# Reshaping a nanobody against a bacterial cytoskeletal protein

The surface our nanobody covers belongs to a bacterial polymer-forming cytoskeletal protein. It is a patch of beta strands and neighbouring loops, where hydrophobic side chains lie beside exposed backbone.

Target sequence: MRTGFSGSEETLLGRGAEFNGTLTFKDSVRIEGKLTGEISSDGTLIIGEGGEVQAEIKVDTVIIQGRLVGNVQAKSAVELHATGFLKGNVTTVSLNIHKGAIFNGTSSMPEGPITAQPPVQTSTLPDL

Starting nanobody: QVQLVESGGGLVQAGGSLRLSCVVSGSVPRIDATGWYRQAPGKQRELVAAILGKDVIIYVDSVKGRFTISKDNAKKTVYLQMNSLKPEDTADYFCNLKYRDGGLYEVWGQGTQVTVSS

Backbone model:
């Protein structure tokens, strides 16, 4: 029987694991353990129900079923599920907060590269 | 029995390079993570770098861009290439393996000392 030096095919920071630093990945990662530091990817981050993440997040999409403390920059979406907890500021084009979730922070949408209309009207300039 | 044997530590001048090796012996059914930690005198052991699964890599910020972790599955060896070494990199360096065999297990090597002189 060949026992591989490689980990599992699903990239998973499992329960009981704890890391501090900068995590990078290509496609997707699911965190069910503890991570402190930074997360950077063009892919999808899933913080599972057992996950406890205290980090600055820069990803395409993050799905939060566990606990996240830190600021989030997500190009496409942030999904905060019913079991999820998020404390920090969110920058994304799509924020979906499910019933039961806890969000303690601010959200903003980046302005477009041209005269695009933001989803939230400004107090000083009429939306054109 | 799973054992980890580190090598490659030593004394090096600031700005120099070292390559640490960690050989995994024994049969390991399912590896979750493998990596390097370090402990300087008077400090808590901290992660340096790890490989999770196939292609997920984590570095502590103080070594990002200077250190490179890699593995050779055929040799059952994990490497840490340490470039642009600084005196603050001085520490005992420990190889770590997290694996599953019905439960989650963790194994440490005995460590290899790295001393960086100015």

Residues are numbered sequentially along each chain, without an antibody numbering scheme. Every structure and binding change here is a computer prediction, not an experimental observation.

At the start, the binder's CDR2 runs alongside a target strand, with I57 and Y59 making backbone hydrogen bonds to target T24 and T22. Binder L47, A50, I58 and K98 surround target F19. We compare each design with the reference, the best design so far, beginning with this one.

Design 1. In the binder's CDR1 we change R to S at position 30, I to V at 31, D to E at 32 and A to S at 33. Of the old residues, only A33 reaches the target, grazing F19. Does this design hold on more tightly? Prediction: seemingly yes, by a wide margin. V31 packs against target G4 and F5 and forms a backbone hydrogen bond with G4. S30 brushes target G4, E32 brushes L12, G14 and A17, and S33 still grazes F19. Elsewhere, binder K54 gains a salt bridge to target E9, and binder K71 and N73 engage target S6. Recruiting the target's N-terminal stretch probably helps, though no single change can take the credit. All four carry forward in the new reference.

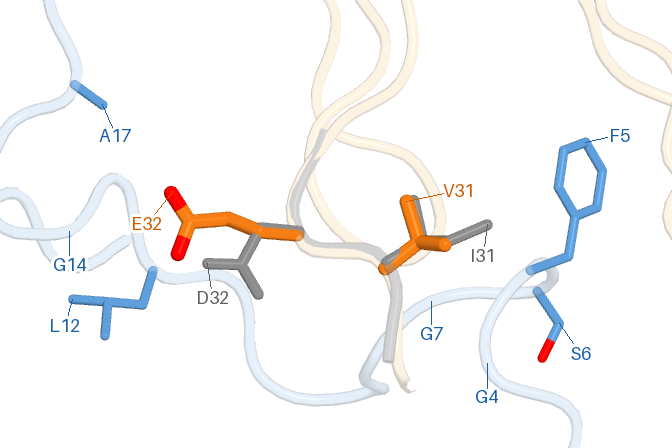
I to V at position 31 and D to E at 32 near target G4, F5, L12, G14 and A17, with old side chains gray, new ones orange and target residues blue. Here and below, any dashes link polar atoms that lie close in one sampled model; some don't hold up in repeat predictions, and the text doesn't count them.

Design 2. We change S to G at position 33 in CDR1, where the serine lightly touches target F19. Is this predicted to strengthen or weaken binding? Prediction: it weakens it. G33 has no lasting contact with the target. Glycine removes the side chain and frees the backbone, and either effect could explain the loss. We keep S33.

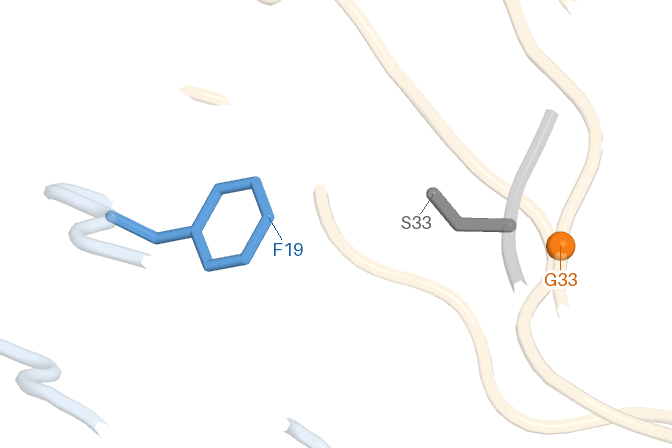
S to G at position 33, beside target F19.

Design 3. We change I to S at position 58 in CDR2, where isoleucine packs against target F19, G21, T22 and L23. Judge this design: does binding drop? Prediction: yes, steeply. S58 hydrogen-bonds to the backbone of target T22, but the packing disappears, as does binder I57's backbone bond to target T24. New contacts from binder S30 and D101 to target T3 and R2 do not compensate. A small polar group is probably a poor substitute for hydrocarbon against this greasy patch.

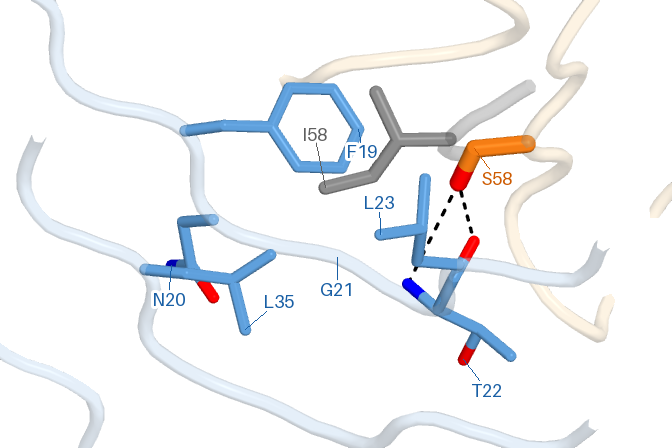
I to S at position 58, with target F19, G21, T22 and L23.

Design 4. We change T to L at position 34 in CDR1 and, in CDR2, A to R at 50, V to T at 56 and I to L at 57. T34 grazes target F5, A50 rests on F19, V56 packs against T11, L23, F25 and V29, and I57 pairs with the T24 backbone. Is the grip tighter? Prediction: seemingly not; it loosens greatly. No reliable binding arrangement emerges, so we have no new contacts to read. Arginine may crowd target F19, and threonine brings a hydroxyl into a largely nonpolar spot, but neither is tested alone.

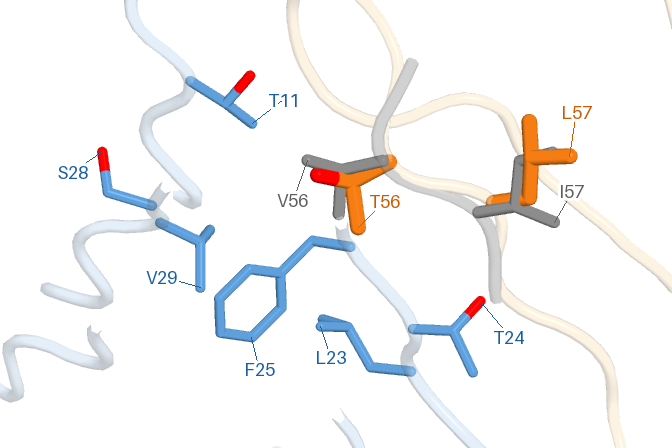
V to T at position 56 and I to L at 57, overlaid on the reference pose near target L23, T24, F25 and V29.

Design 5. We change S to G at position 30 and E to V at 32 in CDR1, Y to W at 59 in CDR2, and L to A at 104 in CDR3. S30 brushes target G4, E32 brushes L12, G14 and A17, Y59 pairs with the T22 backbone, and L104 covers G16 and A17. Should we expect stronger or weaker binding? Prediction: much weaker. The model cannot place the binder with confidence. Shortening L104 could uncover the target loop, although any of the four changes may contribute.

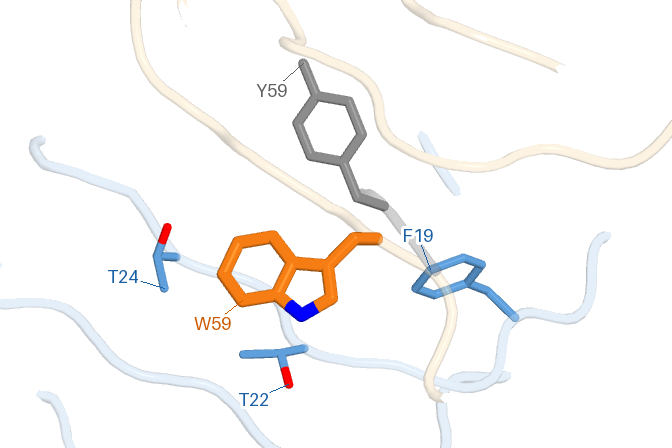
Y to W at position 59, with target F19, T22 and T24.

Design 6. We change V to Q at position 31 in CDR1. The valine packs against target G4 and F5 and bonds to the G4 backbone. Does binding drop? Prediction: yes, it drops. Q31 makes no steady contact, binder V24 and K71 lose target F5, and K71 loses its bond to target S6. A compact nonpolar residue seems to suit this spot better than a long polar one. Being nonpolar may not suffice, since the starting isoleucine, among different neighbours, also lacks steady contact.

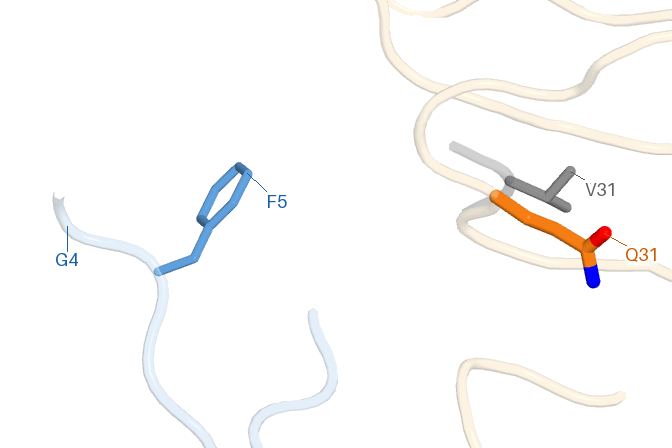
V to Q at position 31, beside target G4 and F5.

Design 7. We change T to W at position 34, V to H at 56, I to S at 57 and I to Y at 58. T34 grazes target F5, while the three CDR2 residues line the target strand, V56 against L23 and F25, I57 bonded to T24, and I58 against F19 through L23. Does the binder hold on more tightly? Prediction: seemingly not; its grip is far looser. No trustworthy pose is found. Three added rings may be too bulky for the close fit, but we cannot separate their effects.

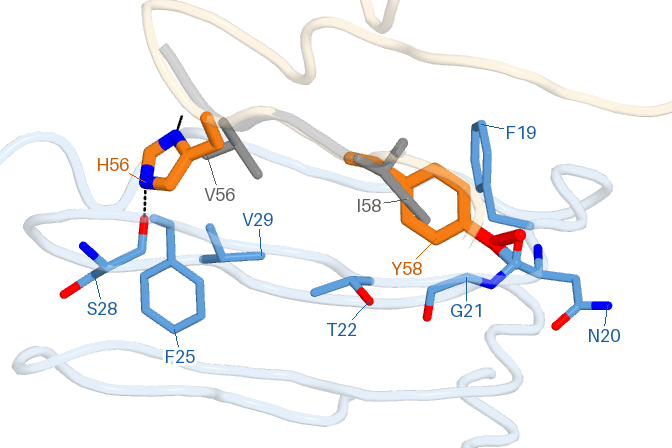
I to Y at position 58 and V to H at 56, with target F19, G21, T22, F25 and V29.

Design 8. We change I to H at position 58 alone, replacing the side chain that lies on target F19, G21, T22 and L23. Does this strengthen or weaken binding? Prediction: it weakens it severely, and the binder's placement becomes uncertain. Small serine and larger histidine both fare badly here, which suggests that the patch needs isoleucine's nonpolar character and shape, and that filling space is not enough.

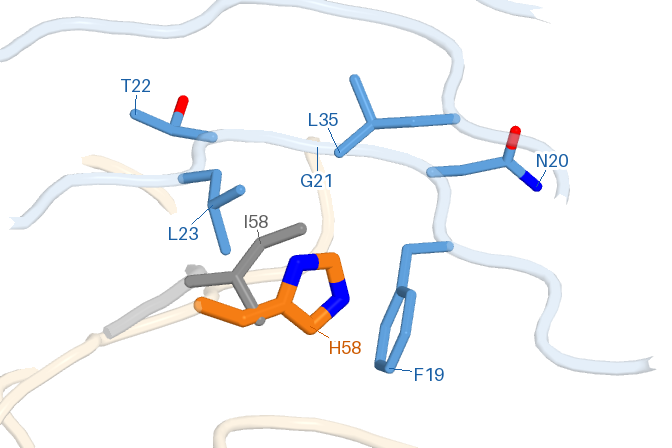
I to H at position 58, with target F19, G21, T22 and L23.

Design 9. We change P to S at position 29, S to R at 30, L to Y at 52 and L to Y at 104. P29 and S30 graze target G4, L52 in CDR2 packs against L13 and F19, and L104 covers G16 and A17. Does binding fall? Prediction: yes, sharply. S29 gains a backbone bond to target G4, R30 still grazes it, and Y52 keeps both of leucine's partners. However, Y104 loses steady contact, binder R100 loses its bond to the target R15 backbone, and binder I58 leaves target G21. The loosened CDR3 is a plausible cause, though not an isolated one.

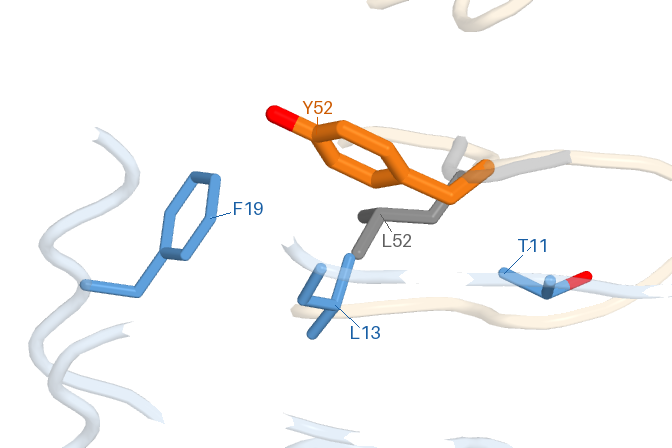
L to Y at position 52, with target T11, L13 and F19.

Design 10. We change S to Q at position 30, E to T at 32, Y to L at 59 and R to L at 100. S30 and E32 touch the target lightly, Y59 pairs with its T22 backbone, and R100 in CDR3 packs on target G14 and hydrogen-bonds to the G14 and R15 backbone. Is the hold tighter? Prediction: seemingly not; it slackens greatly. L59 keeps the backbone bond, which needs no particular side chain, but Q30, T32 and L100 make no steady contacts. The binder shifts, and its V31 loses the G4 bond and F5 packing on the target. Leucine's side chain cannot donate arginine's hydrogen bonds, which may be part of the cost.

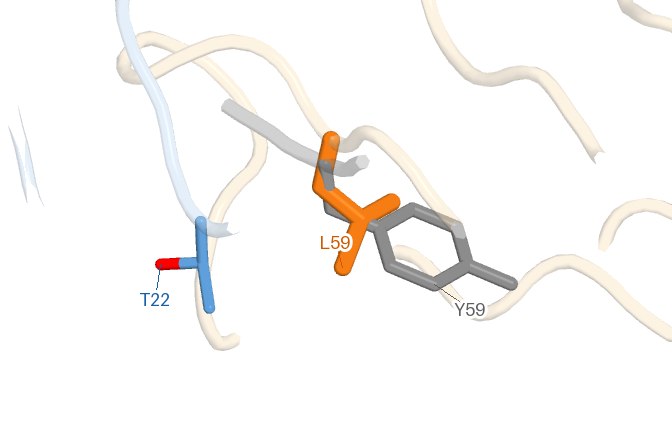
Y to L at position 59, beside target T22.

Design 11. We change P to N at position 29, V to Y at 31, K to T at 54 and V to H at 56. P29 grazes target G4, and V31 holds G4 and F5. K54 in CDR2 has a backbone bond to target S8 and a salt bridge to E9, while V56 packs against T11, L23, F25 and V29. Is binding strengthened or weakened? Prediction: greatly weakened, with no dependable pose. Two compact valines become rings and a positive charge disappears, so several explanations remain open.

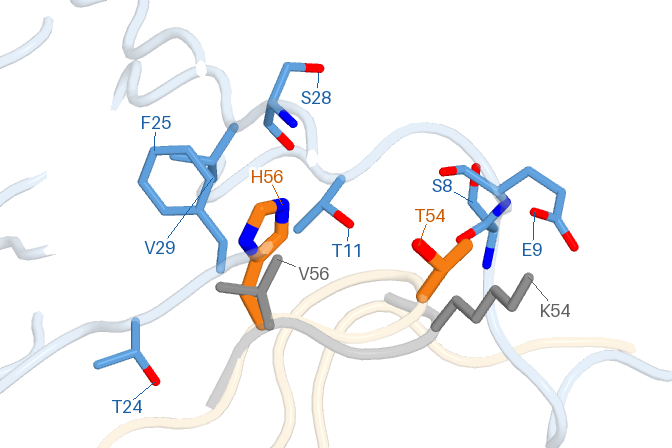
V to H at position 56 and K to T at 54, overlaid on the reference pose near target S8, E9, T11 and F25.

Design 12. We change P to S at position 29 in CDR1, this time alone. The proline only brushes target G4. Judge this one: does binding drop? Prediction: no, it climbs. S29 has no steady contact, and binder D55 now packs against target K26. Meanwhile, binder V24 leaves target F5, V31 loses its bond to G4, and K54 loses its salt bridge to E9. These contacts do not explain the gain; perhaps removing proline's ring lets the loop relax. Design 9 shows how companion changes can hide such a benefit. S29 carries forward in the new reference.

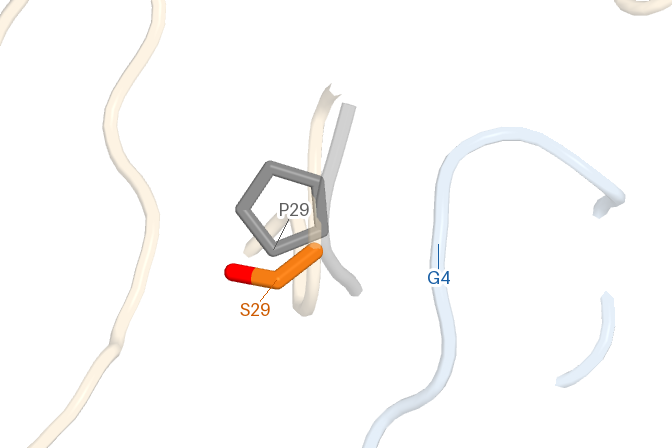
P to S at position 29, near target G4.

Design 13. We change S to T at position 29, adding a methyl group to a residue with no steady target contact. Does the binder grip more tightly? Prediction: seemingly not; its grip loosens greatly. T29 grazes target G4, binder I58 regains target T22, and binder D55 leaves target K26. Such small shifts hardly account for the loss. Threonine's branching, like proline's ring, may restrict the loop. We keep S29.

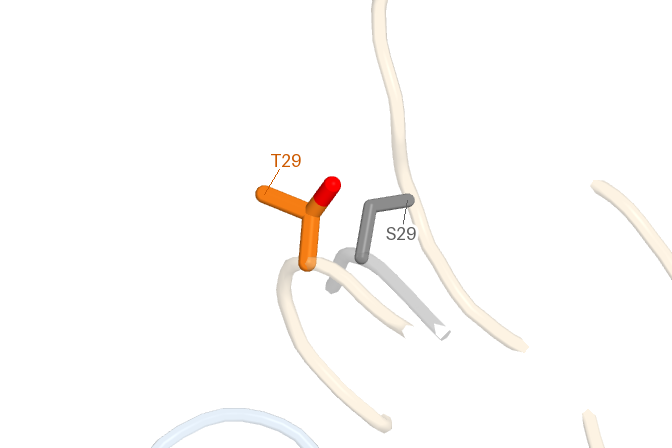
S to T at position 29, with no target residue close enough to be drawn.

Design 14. We change S to N at position 29, D to Y at 55, V to E at 56 and L to T at 104. S29 has no steady partner, and D55 rests on target K26 near the like-charged D27. V56 packs against target T11, L23, F25 and V29, and L104 covers G16 and A17. Stronger binding, or weaker? Prediction: far weaker, and no convincing complex is modelled. Burying glutamate among hydrophobic residues could outweigh any relief of repulsion at position 55, though the changes are not separated.

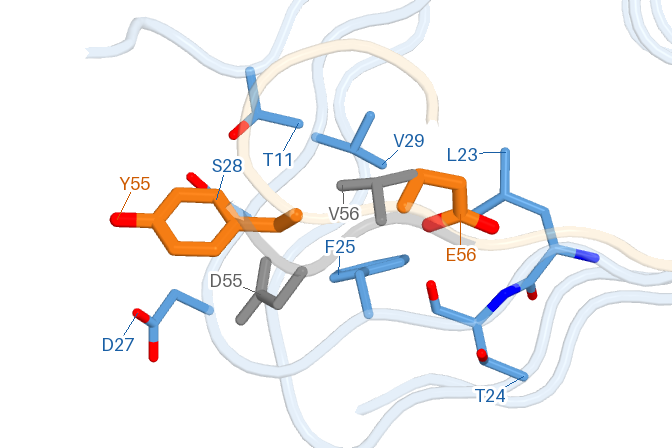
V to E at position 56 and D to Y at 55, overlaid on the reference pose near target L23, F25, D27 and V29.

Design 15. Within CDR2 we change L to F at position 52, K to Q at 54, I to V at 57 and I to R at 58. L52 packs against target L13 and F19, K54 grazes T11 and D27, I57 pairs with T24, and I58 covers F19, G21 and L23. Does binding drop? Prediction: yes, heavily, leaving the pose unresolved. Charged arginine at 58 is a natural suspect, given designs 3 and 8, but the other changes may share responsibility.

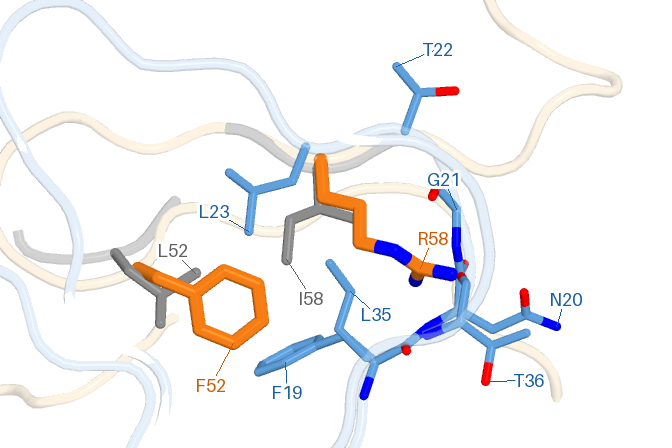
I to R at position 58 and L to F at 52, overlaid on the reference pose near target F19, G21, L23 and L35.

Design 16. We change A to G at position 50, K to R at 54, I to V at 57 and R to K at 100. A50 rests on target F19, K54 grazes T11 and D27, I57 pairs with T24, and R100 bonds to the G14 and R15 backbone. Does this design hold on more tightly? Prediction: seemingly not; it is far looser, with no credible placement. Even conservative changes may add up: glycine removes a methyl from beside target F19, and lysine lacks arginine's spread of hydrogen-bond donors.

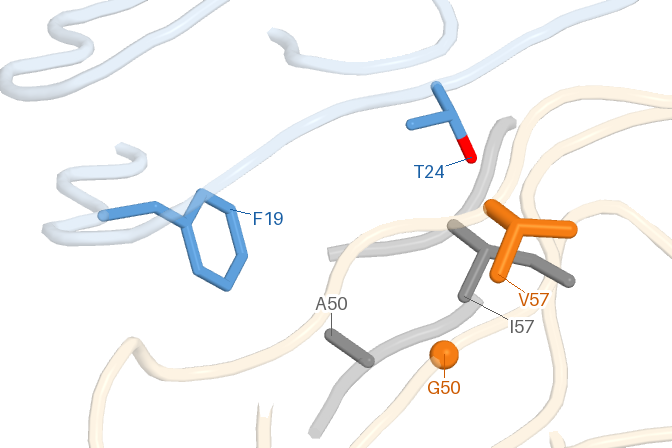
I to V at position 57 and A to G at 50, with target F19 and T24.

The best overall is design 12, which combines S29, S30, V31, E32 and S33, all in CDR1. It is predicted to bind far better than the starting nanobody, with moderate confidence in the modelled interface.

Final nanobody: QVQLVESGGGLVQAGGSLRLSCVVSGSVSSVESTGWYRQAPGKQRELVAAILGKDVIIYVDSVKGRFTISKDNAKKTVYLQMNSLKPEDTADYFCNLKYRDGGLYEVWGQGTQVTVSS

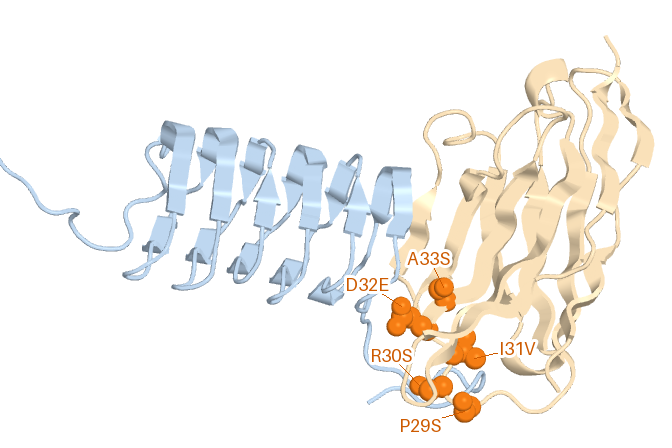
The whole final complex, with the target pale blue, the binder pale orange and side chains that differ from the start as orange spheres.

So what does this target want from a binder? The predictions favor a CDR2 that pairs with the target strand, through backbone bonds from positions 57 and 59 to T24 and T22, and lays nonpolar side chains beside it. The clearest case is isoleucine at 58, against target F19, G21 and L23. Binder L47, A50, L52 and K98 complete the cover of F19, while V56 fits against target T11, L23, F25 and V29.

At the edges, the predictions favor keeping binder R100 and E32 as hydrogen-bond partners for the target backbone around G14, and L104 over target G16 and A17. Framework D61 and K64 bond to target T22, and K64 forms a salt bridge with target E38. In CDR1, the preference is for serine at 29, valine at 31 and serine at 33.

Single changes argue against serine or histidine at 58, glutamine at 31, glycine at 33, and threonine or proline at 29. Bulky or polar replacements at 50 and 56, and replacements at 100 and 104, also look unfavorable, though that advice rests on combined changes and is less certain.